# Antibody Fv variants against the copper chaperone CopZ

The starting design was an antibody Fv modelled against CopZ, with loops from both chains resting on the target.

Target sequence: MTAETDTPQTTDSCCSPAGSCHGGAADVRIEPTAQTTAVYEVKGMTCGHCEGAVSSEIAEIAGVTSVEAVAATGQVTVTSEAPLTEEAVRAAVDEAGYELVGRTA

Starting design: VH: QVQLQQSGPRLVRPSQTLSLTCAISGDSIDSEYAENSWIRQSPSRGLEWLGRTRYRISWKNDYAVSVKSRITVNPDTSRNQFTLQLNSVTPEDTALYYCAREEFISYDDLRSYWGQGTLVTVSS VL: QSALTQPASVSGSPGQSITISCTGTSSNIGGYGYVSWYQQHPDKAPKVLLYDNTNRPSGVSSRFSGSKSGNTASLTISGLQAEDQADYHCSSYDRHNLMVFGGGTKLTVL

The predicted pose of the binder on its target:
Amino acid sequence: MTAETDTPQTTDSCCSPAGSCHGGAADVRIEPTAQTTAVYEVKGMTCGHCEGAVSSEIAEIAGVTSVEAVAATGQVTVTSEAPLTEEAVRAAVDEAGYELVGRTA
Amino acid sequence: QVQLQQSGPRLVRPSQTLSLTCAISGDSIDSEYAENSWIRQSPSRGLEWLGRTRYRISWKNDYAVSVKSRITVNPDTSRNQFTLQLNSVTPEDTALYYCAREEFISYDDLRSYWGQGTLVTVSS
Amino acid sequence: QSALTQPASVSGSPGQSITISCTGTSSNIGGYGYVSWYQQHPDKAPKVLLYDNTNRPSGVSSRFSGSKSGNTASLTISGLQAEDQADYHCSSYDRHNLMVFGGGTKLTVL
């Protein structure tokens, strides 16, 4: 991966002279990650408080940045910093009192 | 037309289990748009939601924190009814007990049904 | 002590509008909401007037309307009629999708 250009992104030899830790300590780069979006189907959400319960539980999963639950379609759109496991989403939906059917996108 | 009919004792001794039954006619207890609840009412505490049972692929039960250690709500699909069991009752559990069913047919179509109420006295 | 606070009583004259408040916390009304309102006449079970803050079930008069701001929900009854004299209860879901009730408000129509 990488692209390039003057890419300051390589770092094989990471020594730094002064206090050597330029390379070591300062080199903890947090790479930006693209947000990921997944769509799930959830059964039993036929009301507003159903949407709220599902979205609130999913929002508690680490890395989730937004949740939109739509009772009319049963679809729940989740945006997160990294892909979520289906197990985590299912546990959240179960805790809210509804049933995860699966992922649709 | 959906109707809820309650049954159960009106007098329960302290430390015993209060058991009430709510029979549903006109629709199935396991309809996946329904929530079936027990609610009680007393002059000192007003309305108090106790818990619910609902079917969404499987049965899910939720209980109020105040009674969670003592309560069970059980569906019975063969008799189309659901029950309340409240263990270890004290006089503080004396109240008018209602069962209720809310049918969330769609986002903007709620139907609500209540039983007739059962006044339960807990005393020696 | 009810989880939600309502005034113990309110009164109004026929034709007036009145408002009943229901105040909770950020863990119920403020953060989750989905407030319901119930009308209860003497010796009768409660009847749902509003749910999900503002929605009216089929058959409920448009004279009943709801609103929510911050930790407080309100029921407004316009065009007050004698048969509106009853007890009114509010409820909200909390962050665990459990229901809590207010203490109730007695409405007197003078």

All structures and binding changes here were computed from predicted interfaces, not measured. Numbering runs sequentially along each chain shown.

Heavy-chain Phe104 and Tyr107 (CDR-H3) covered target Thr46 to His49, where a loop enters a helix. Light-chain Tyr34, Asp52, Tyr93 and Asn97 met that helix between Gly48 and Ala53. In CDR-H2, heavy-chain Arg54, Arg56 and Ile57 reached target Gly44, Ala96, Tyr98 and Glu99. This design was the first reference, the running best on which swaps were made.

## The light chain and the target helix

Design 1, light-chain p.Tyr34Asp/p.Tyr93Arg, ranked far worse than the reference. Tyr34 (CDR-L1) had hydrogen-bonded to the backbone of target Gly48 and lain against Gly48, His49 and Gly52, while light-chain Tyr93 (CDR-L3) touched target His49. The variant could not be placed reliably. Glycines leave a helix surface flat, which plausibly suits rings better than charged groups.

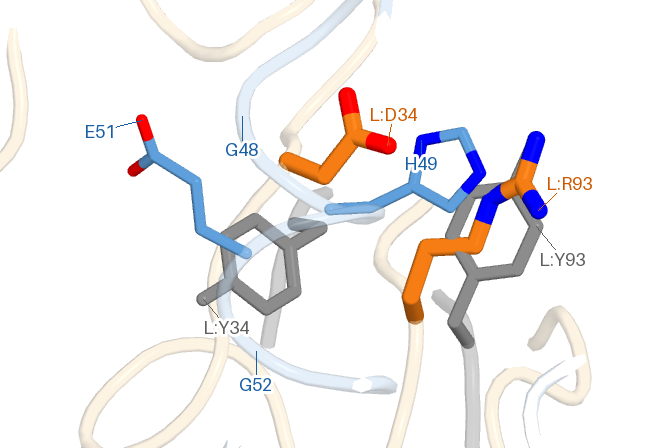
Light-chain p.Tyr34Asp/p.Tyr93Arg, with old side chains gray, new ones orange, and target Gly48, His49, Glu51 and Gly52 blue. In every panel, a dashed line is a polar contact in that particular model; some don't hold up in repeat predictions, and the text doesn't count them.

## Around the target's loops and the interface rim

Design 2, heavy-chain p.Glu32Gln/p.Arg56Asn/p.Ser106Leu, scored level with the reference. Asn56 still touched target Gly44 but lacked arginine's hydrogen bond, Leu106 settled against target Thr46, and Gln32 (CDR-H1) made no lasting contact. Heavy-chain Phe104 lost its backbone bond to target Thr46, so small gains and losses may have cancelled.

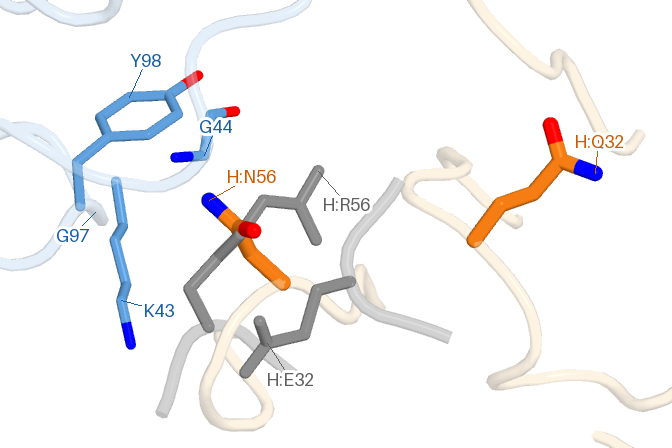
Heavy-chain p.Glu32Gln/p.Arg56Asn with target Lys43, Gly44, Gly97 and Tyr98.

Light-chain p.Arg95Ser/p.Met99Leu left computed binding essentially unchanged in design 3. Neither original CDR-L3 residue had engaged the target steadily. Ser95 only grazed target Ser56 and Glu60, and Leu99 stayed out of contact.

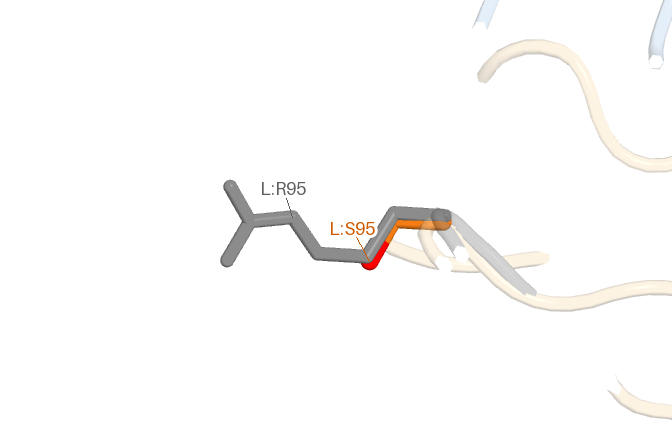
Light-chain p.Arg95Ser, with the old binder overlaid on the new pose and no target residue near enough to draw.

Design 4, heavy-chain p.Glu32Asp/p.Lys60Arg/p.Phe104Tyr, ranked about the same as the reference. Tyr104 reproduced phenylalanine's contacts with target Thr46, Cys47 and His49, suggesting room for a hydroxyl. Heavy-chain Arg60 (CDR-H2) bonded to the backbone of target Asp94 without evident net benefit, and Asp32 held no contact. The starting design remained the reference.

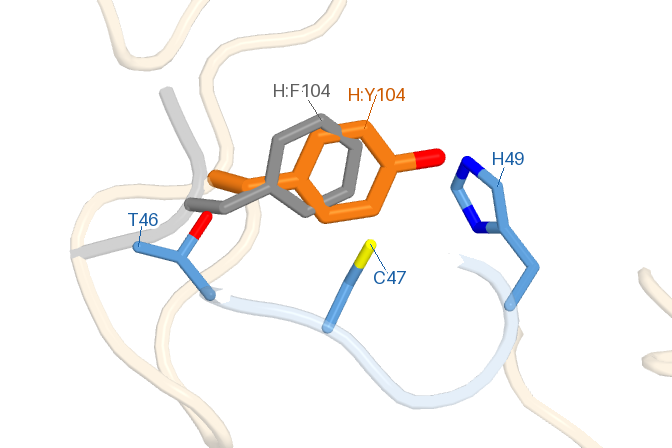
Heavy-chain p.Phe104Tyr beside target Thr46, Cys47 and His49.

## CDR-H2 and the target's C-terminal patch

With heavy-chain p.Glu35Tyr/p.Arg54Asn/p.Arg56Gln, design 5 scored below the reference. Arg54 had hydrogen-bonded to target Tyr98 and the Ala96 backbone, Arg56 had bonded to the target Gly44 backbone, and Glu35 (CDR-H1) had brushed target His49. Shorter amides might not span the arginines' distances, but no dependable pose emerged to check this.

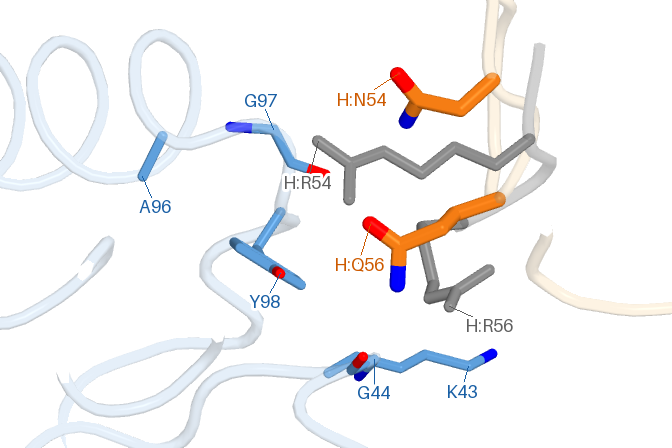
Heavy-chain p.Arg54Asn/p.Arg56Gln with target Lys43, Gly44 and Ala96 to Tyr98.

Design 6 carried heavy-chain p.Asp30Ser/p.Ser58Phe/p.Leu110Tyr, and computed binding went up sharply. Where Ser58 had made no steady contact, Phe58 lay against the target helix at Asp94 and Glu95. Heavy-chain positions 30 and 110 remained out of contact.

The pose shifted, and heavy-chain Tyr107 gained hydrogen bonds to target Glu51 and the Ala71 backbone, while light-chain Tyr34 and Asp52 lost theirs to target Gly48. The gain may reflect this reseating as much as any one side chain. All three swaps were carried forward as the new reference.

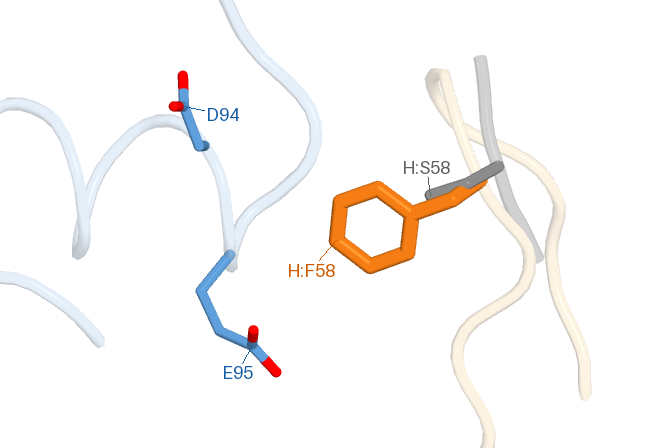
Heavy-chain p.Ser58Phe near target Asp94 and Glu95, with the old binder overlaid on the new pose.

## The rings around target Cys47 and His49

For design 7, heavy-chain p.Glu35Tyr/p.Ile105Tyr/p.Tyr107Ile, the predicted effect was strongly negative. The pose moved. Ile107 kept the backbone bond to target Thr46 and the contact with Cys47, but lost tyrosine's hydrogen bonds to target Glu51, Ala71 and Ala72. The other two positions kept their contacts, which pointed to isoleucine's short, nonpolar side chain as the likely cost.

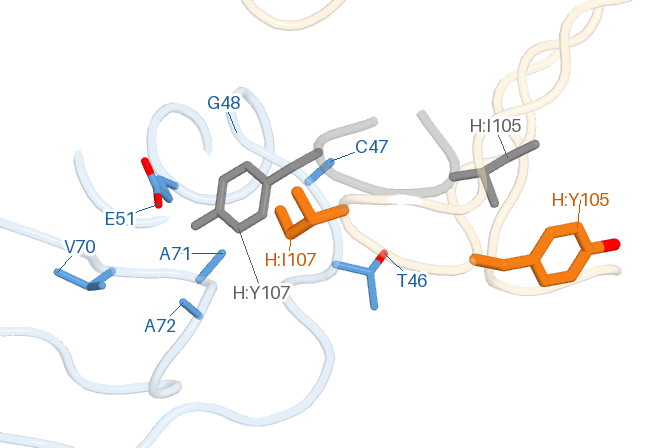
Heavy-chain p.Ile105Tyr/p.Tyr107Ile with target Thr46 to Gly48, Glu51 and Val70 to Ala72.

Design 8 combined heavy-chain p.Phe58Trp/p.Ser106Ala with light-chain p.Tyr34Trp and scored far below the reference. Trp58 touched target Asp94 but no longer Glu95, Trp34 still covered target Gly48 and His49, and Ala106 stayed marginal. Heavy-chain Tyr107 lost its hold on target Ala72. The bulkier indoles may have disturbed the fit, though these changes hardly explained so large a drop.

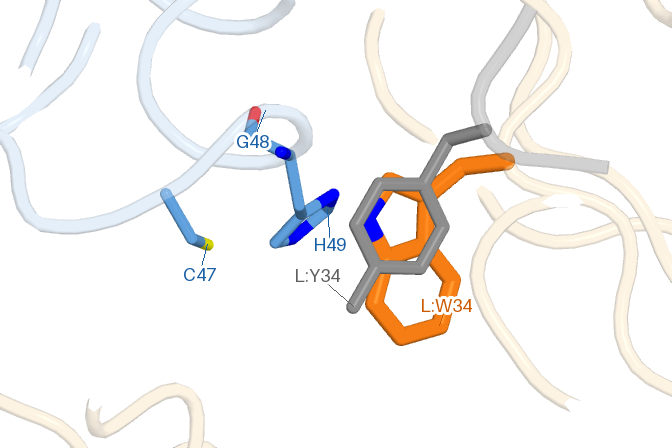
Light-chain p.Tyr34Trp beside target Cys47, Gly48 and His49.

Heavy-chain p.Phe104Tyr/p.Ser106Arg with light-chain p.Tyr93Thr sent computed binding steeply down in design 9. Thr93 no longer reached target His49, Tyr104 lacked the backbone bond to target Thr46, and Arg106 merely skimmed that threonine. In the shifted pose, heavy-chain Tyr107 lost its contact with target Cys47 and its bond to Glu51. Since design 4 had tolerated Tyr104, the other swaps were likelier causes, although the reference had changed in between.

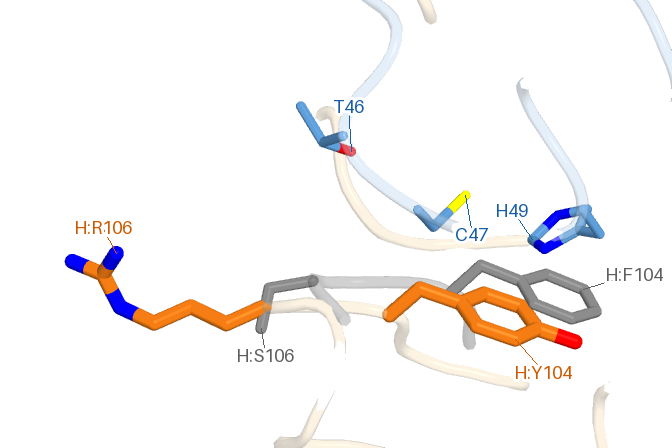
Heavy-chain p.Phe104Tyr/p.Ser106Arg with target Thr46, Cys47 and His49.

Design 10, heavy-chain p.Phe104Leu with light-chain p.Tyr32Phe, ranked far worse. Phe104 had rested on target Cys47 and His49, whereas Tyr32 (CDR-L1) had no stable contact. A flat ring may fit there better than branched leucine, but the variant's pose was too uncertain to confirm it.

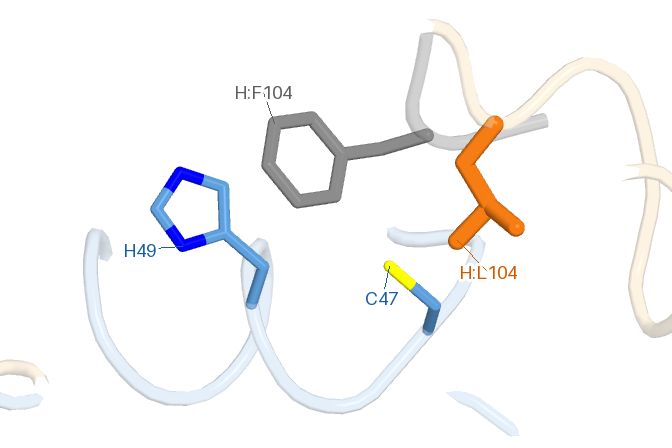
Heavy-chain p.Phe104Leu near target Cys47 and His49, with the variant overlaid on the earlier design's pose.

## The CDR-H2 arginines and the central tyrosines

Design 11, heavy-chain p.Arg54Glu with light-chain p.Tyr34Thr, was expected to reduce affinity. Arg54 had touched the target only lightly in this reference, and Glu54 made no steady contact. Thr34 just grazed target Gly48 and His49, which tyrosine had covered, and heavy-chain Tyr107 lost its bonds to target Ala71 and Ala72. Both the lost ring and an added acid facing an acidic target could have contributed.

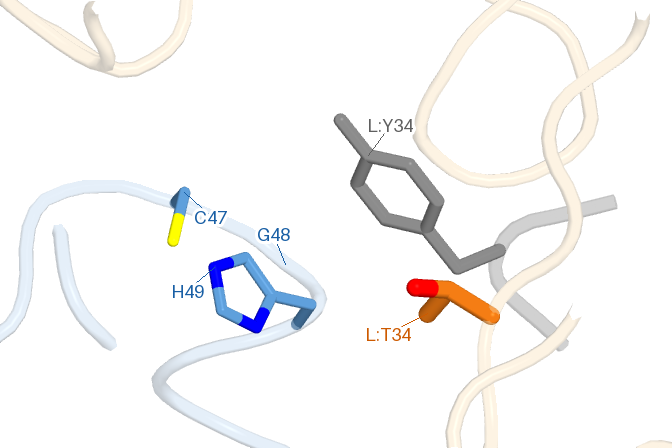
Light-chain p.Tyr34Thr beside target Cys47, Gly48 and His49.

The predicted effect of heavy-chain p.Arg56Gln with light-chain p.Tyr93Thr, design 12, was negative. Gln56 exchanged arginine's contact with target Gly97 for one with Tyr98 and a bond to the Gly44 backbone. Light-chain Thr93 scarcely reached target His49. As in design 9, lost cover over that histidine was a plausible cause.

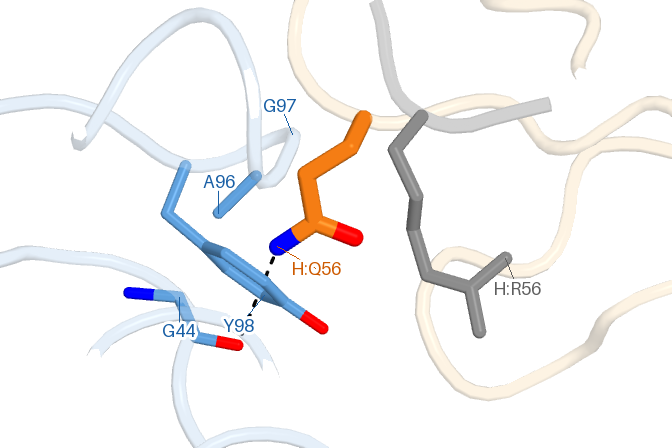
Heavy-chain p.Arg56Gln with target Gly44, Ala96, Gly97 and Tyr98.

Design 13, heavy-chain p.Glu35Ser/p.Tyr107Phe with light-chain p.Asn97His, scored far below the reference. Glu35 had hydrogen-bonded to target His49, Asn97 had touched target Ala53, and Tyr107 had bonded to target Glu51, Ala71 and Ala72. Phenylalanine lacks the hydroxyl and serine is shorter than glutamate, so two polar anchors may have gone together. No trustworthy pose was obtained.

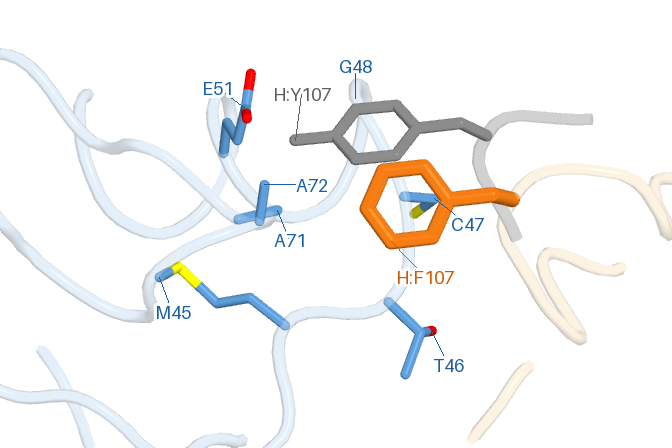
Heavy-chain p.Tyr107Phe with target Met45 to Gly48, Glu51, Ala71 and Ala72.

## The target's acidic edges

Design 14, heavy-chain p.Phe58Lys with light-chain p.Asp94Glu, ranked better than the reference. Lys58 gave up the ring's contacts with target Asp94 and Glu95, and light-chain position 94 held no contact before or after. Nearby, heavy-chain Arg54 and Lys60 gained bonds to the backbones of target Ala96 and Glu95, and heavy-chain Ile57 met target Glu99.

Lysine may have complemented this acidic patch at a distance or let CDR-H2 settle. The ring at heavy-chain position 58 was evidently dispensable. Both swaps were kept in the new reference.

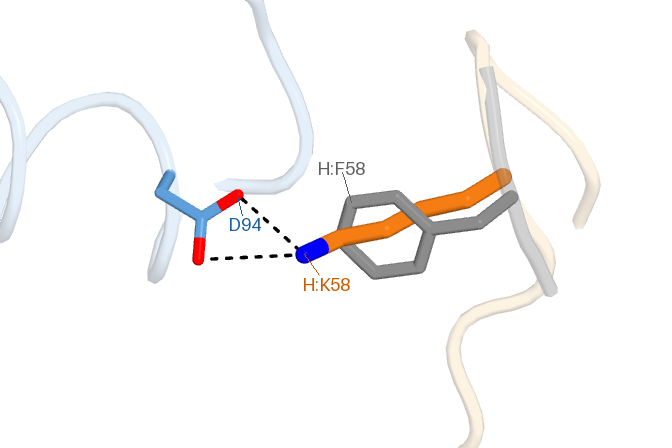
Heavy-chain p.Phe58Lys near target Asp94, with the old binder overlaid on the new pose.

In design 15, heavy-chain p.Ile57Glu with light-chain p.His96Phe, computed binding went down sharply. Glu57 on the heavy chain put a negative charge beside target Glu99, where isoleucine had rested. Light-chain Phe96 (CDR-L3) touched target Glu57 but lacked histidine's hydrogen bonds to it. Repulsion and lost polar pairing probably outweighed a new salt bridge from heavy-chain Lys60 to target Glu95.

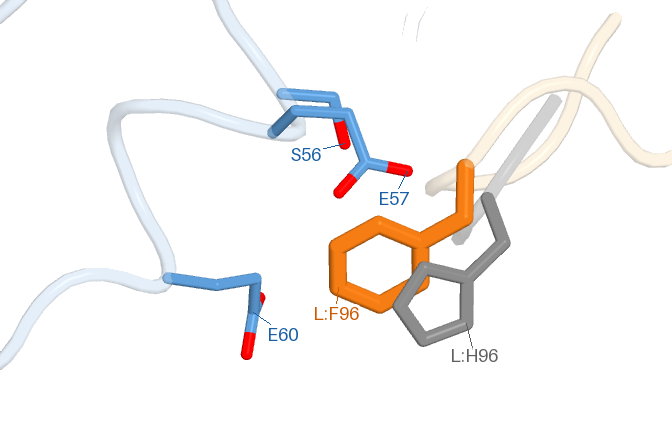
Light-chain p.His96Phe near target Ser56, Glu57 and Glu60, with the old binder overlaid on the new pose.

Design 16, heavy-chain p.Arg56Tyr with light-chain p.Tyr93Phe/p.His96Arg, ranked worse. Tyr56 retained the contact with target Tyr98, and Phe93 kept target His49 while adding Gly52. Light-chain Arg96 replaced histidine's hydrogen bonds to target Glu57 with a salt bridge. These contacts looked reasonable and did not explain the decline.

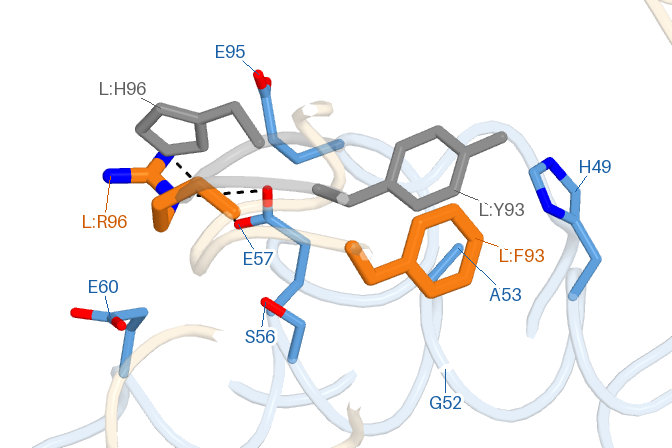
Light-chain p.Tyr93Phe/p.His96Arg with target residues including His49, Gly52, Glu57 and Glu60.

Light-chain p.Asp52His/p.Arg95His put design 17 below the reference. Asp52 (CDR-L2) had only brushed target Gly48, whereas His52 bonded to its backbone and touched target Cys47. However, light-chain His95 lost the salt bridge to target Glu60 that arginine made in this reference. The pose shifted, and CDR-H2 lost packing against target Glu95, Gly97 and Glu99. Arg95 had made no such bridge when design 3 replaced it, which may explain the different outcomes.

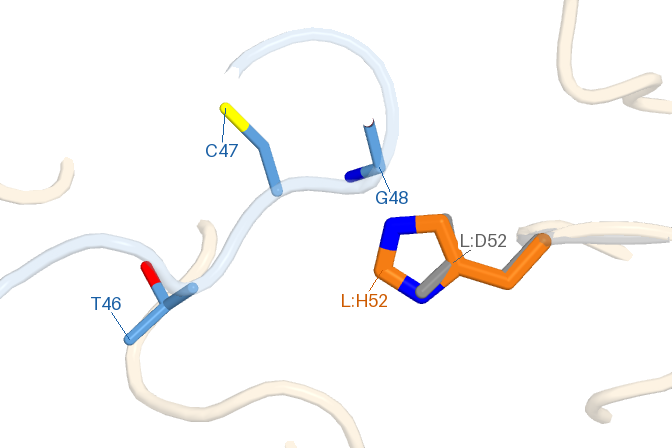
Light-chain p.Asp52His near target Thr46, Cys47 and Gly48, with the old binder overlaid on the new pose.

## The whole interface

Design 14 was the best overall, ranking far better than the start, with a confidently predicted interface. Relative to the start, it carried heavy-chain p.Asp30Ser/p.Ser58Lys/p.Leu110Tyr and light-chain p.Asp94Glu. None of these residues held a steady target contact, so their benefit was presumably indirect.

Final design: VH: QVQLQQSGPRLVRPSQTLSLTCAISGDSISSEYAENSWIRQSPSRGLEWLGRTRYRIKWKNDYAVSVKSRITVNPDTSRNQFTLQLNSVTPEDTALYYCAREEFISYDDYRSYWGQGTLVTVSS VL: QSALTQPASVSGSPGQSITISCTGTSSNIGGYGYVSWYQQHPDKAPKVLLYDNTNRPSGVSSRFSGSKSGNTASLTISGLQAEDQADYHCSSYERHNLMVFGGGTKLTVL

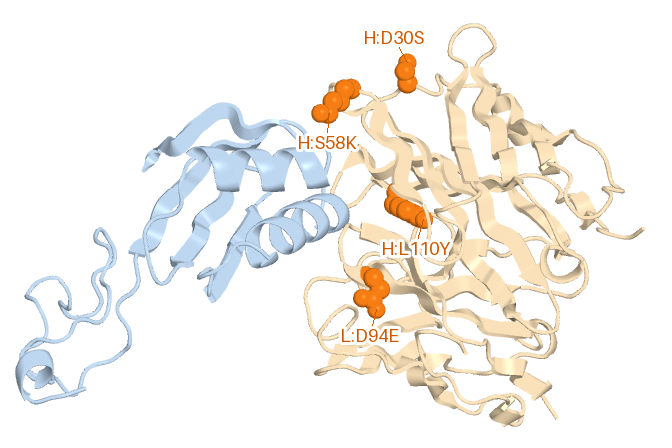
The final complex, with the target pale blue, the binder pale orange and side chains that differ from the start as orange spheres.

Because swaps always came in groups, preferences at single positions remained inferences. At the centre, the predictions favored aromatic cover over target Cys47, Gly48 and His49, supplied by heavy-chain Phe104 and light-chain Tyr34 and Tyr93. They also favored tyrosine at heavy-chain 107, bonding to target Glu51, Ala71 and Ala72, and a hydrogen-bond partner for target His49, here heavy-chain Glu35.

At the acidic edges, they favored basic or hydrogen-bonding side chains. Light-chain Arg95 and His96 paired with target Glu60 and Glu57. Heavy-chain Arg54, Arg56, Lys58 and Lys60 formed a basic loop facing target Asp94 to Tyr98, with uncharged heavy-chain Ile57 against target Glu99.

The predictions disfavored designs that replaced the central rings with small, aliphatic or charged residues, removed the hydroxyl of heavy-chain Tyr107, enlarged the rings at heavy-chain 58 and light-chain 34 to tryptophan, or added acids to CDR-H2.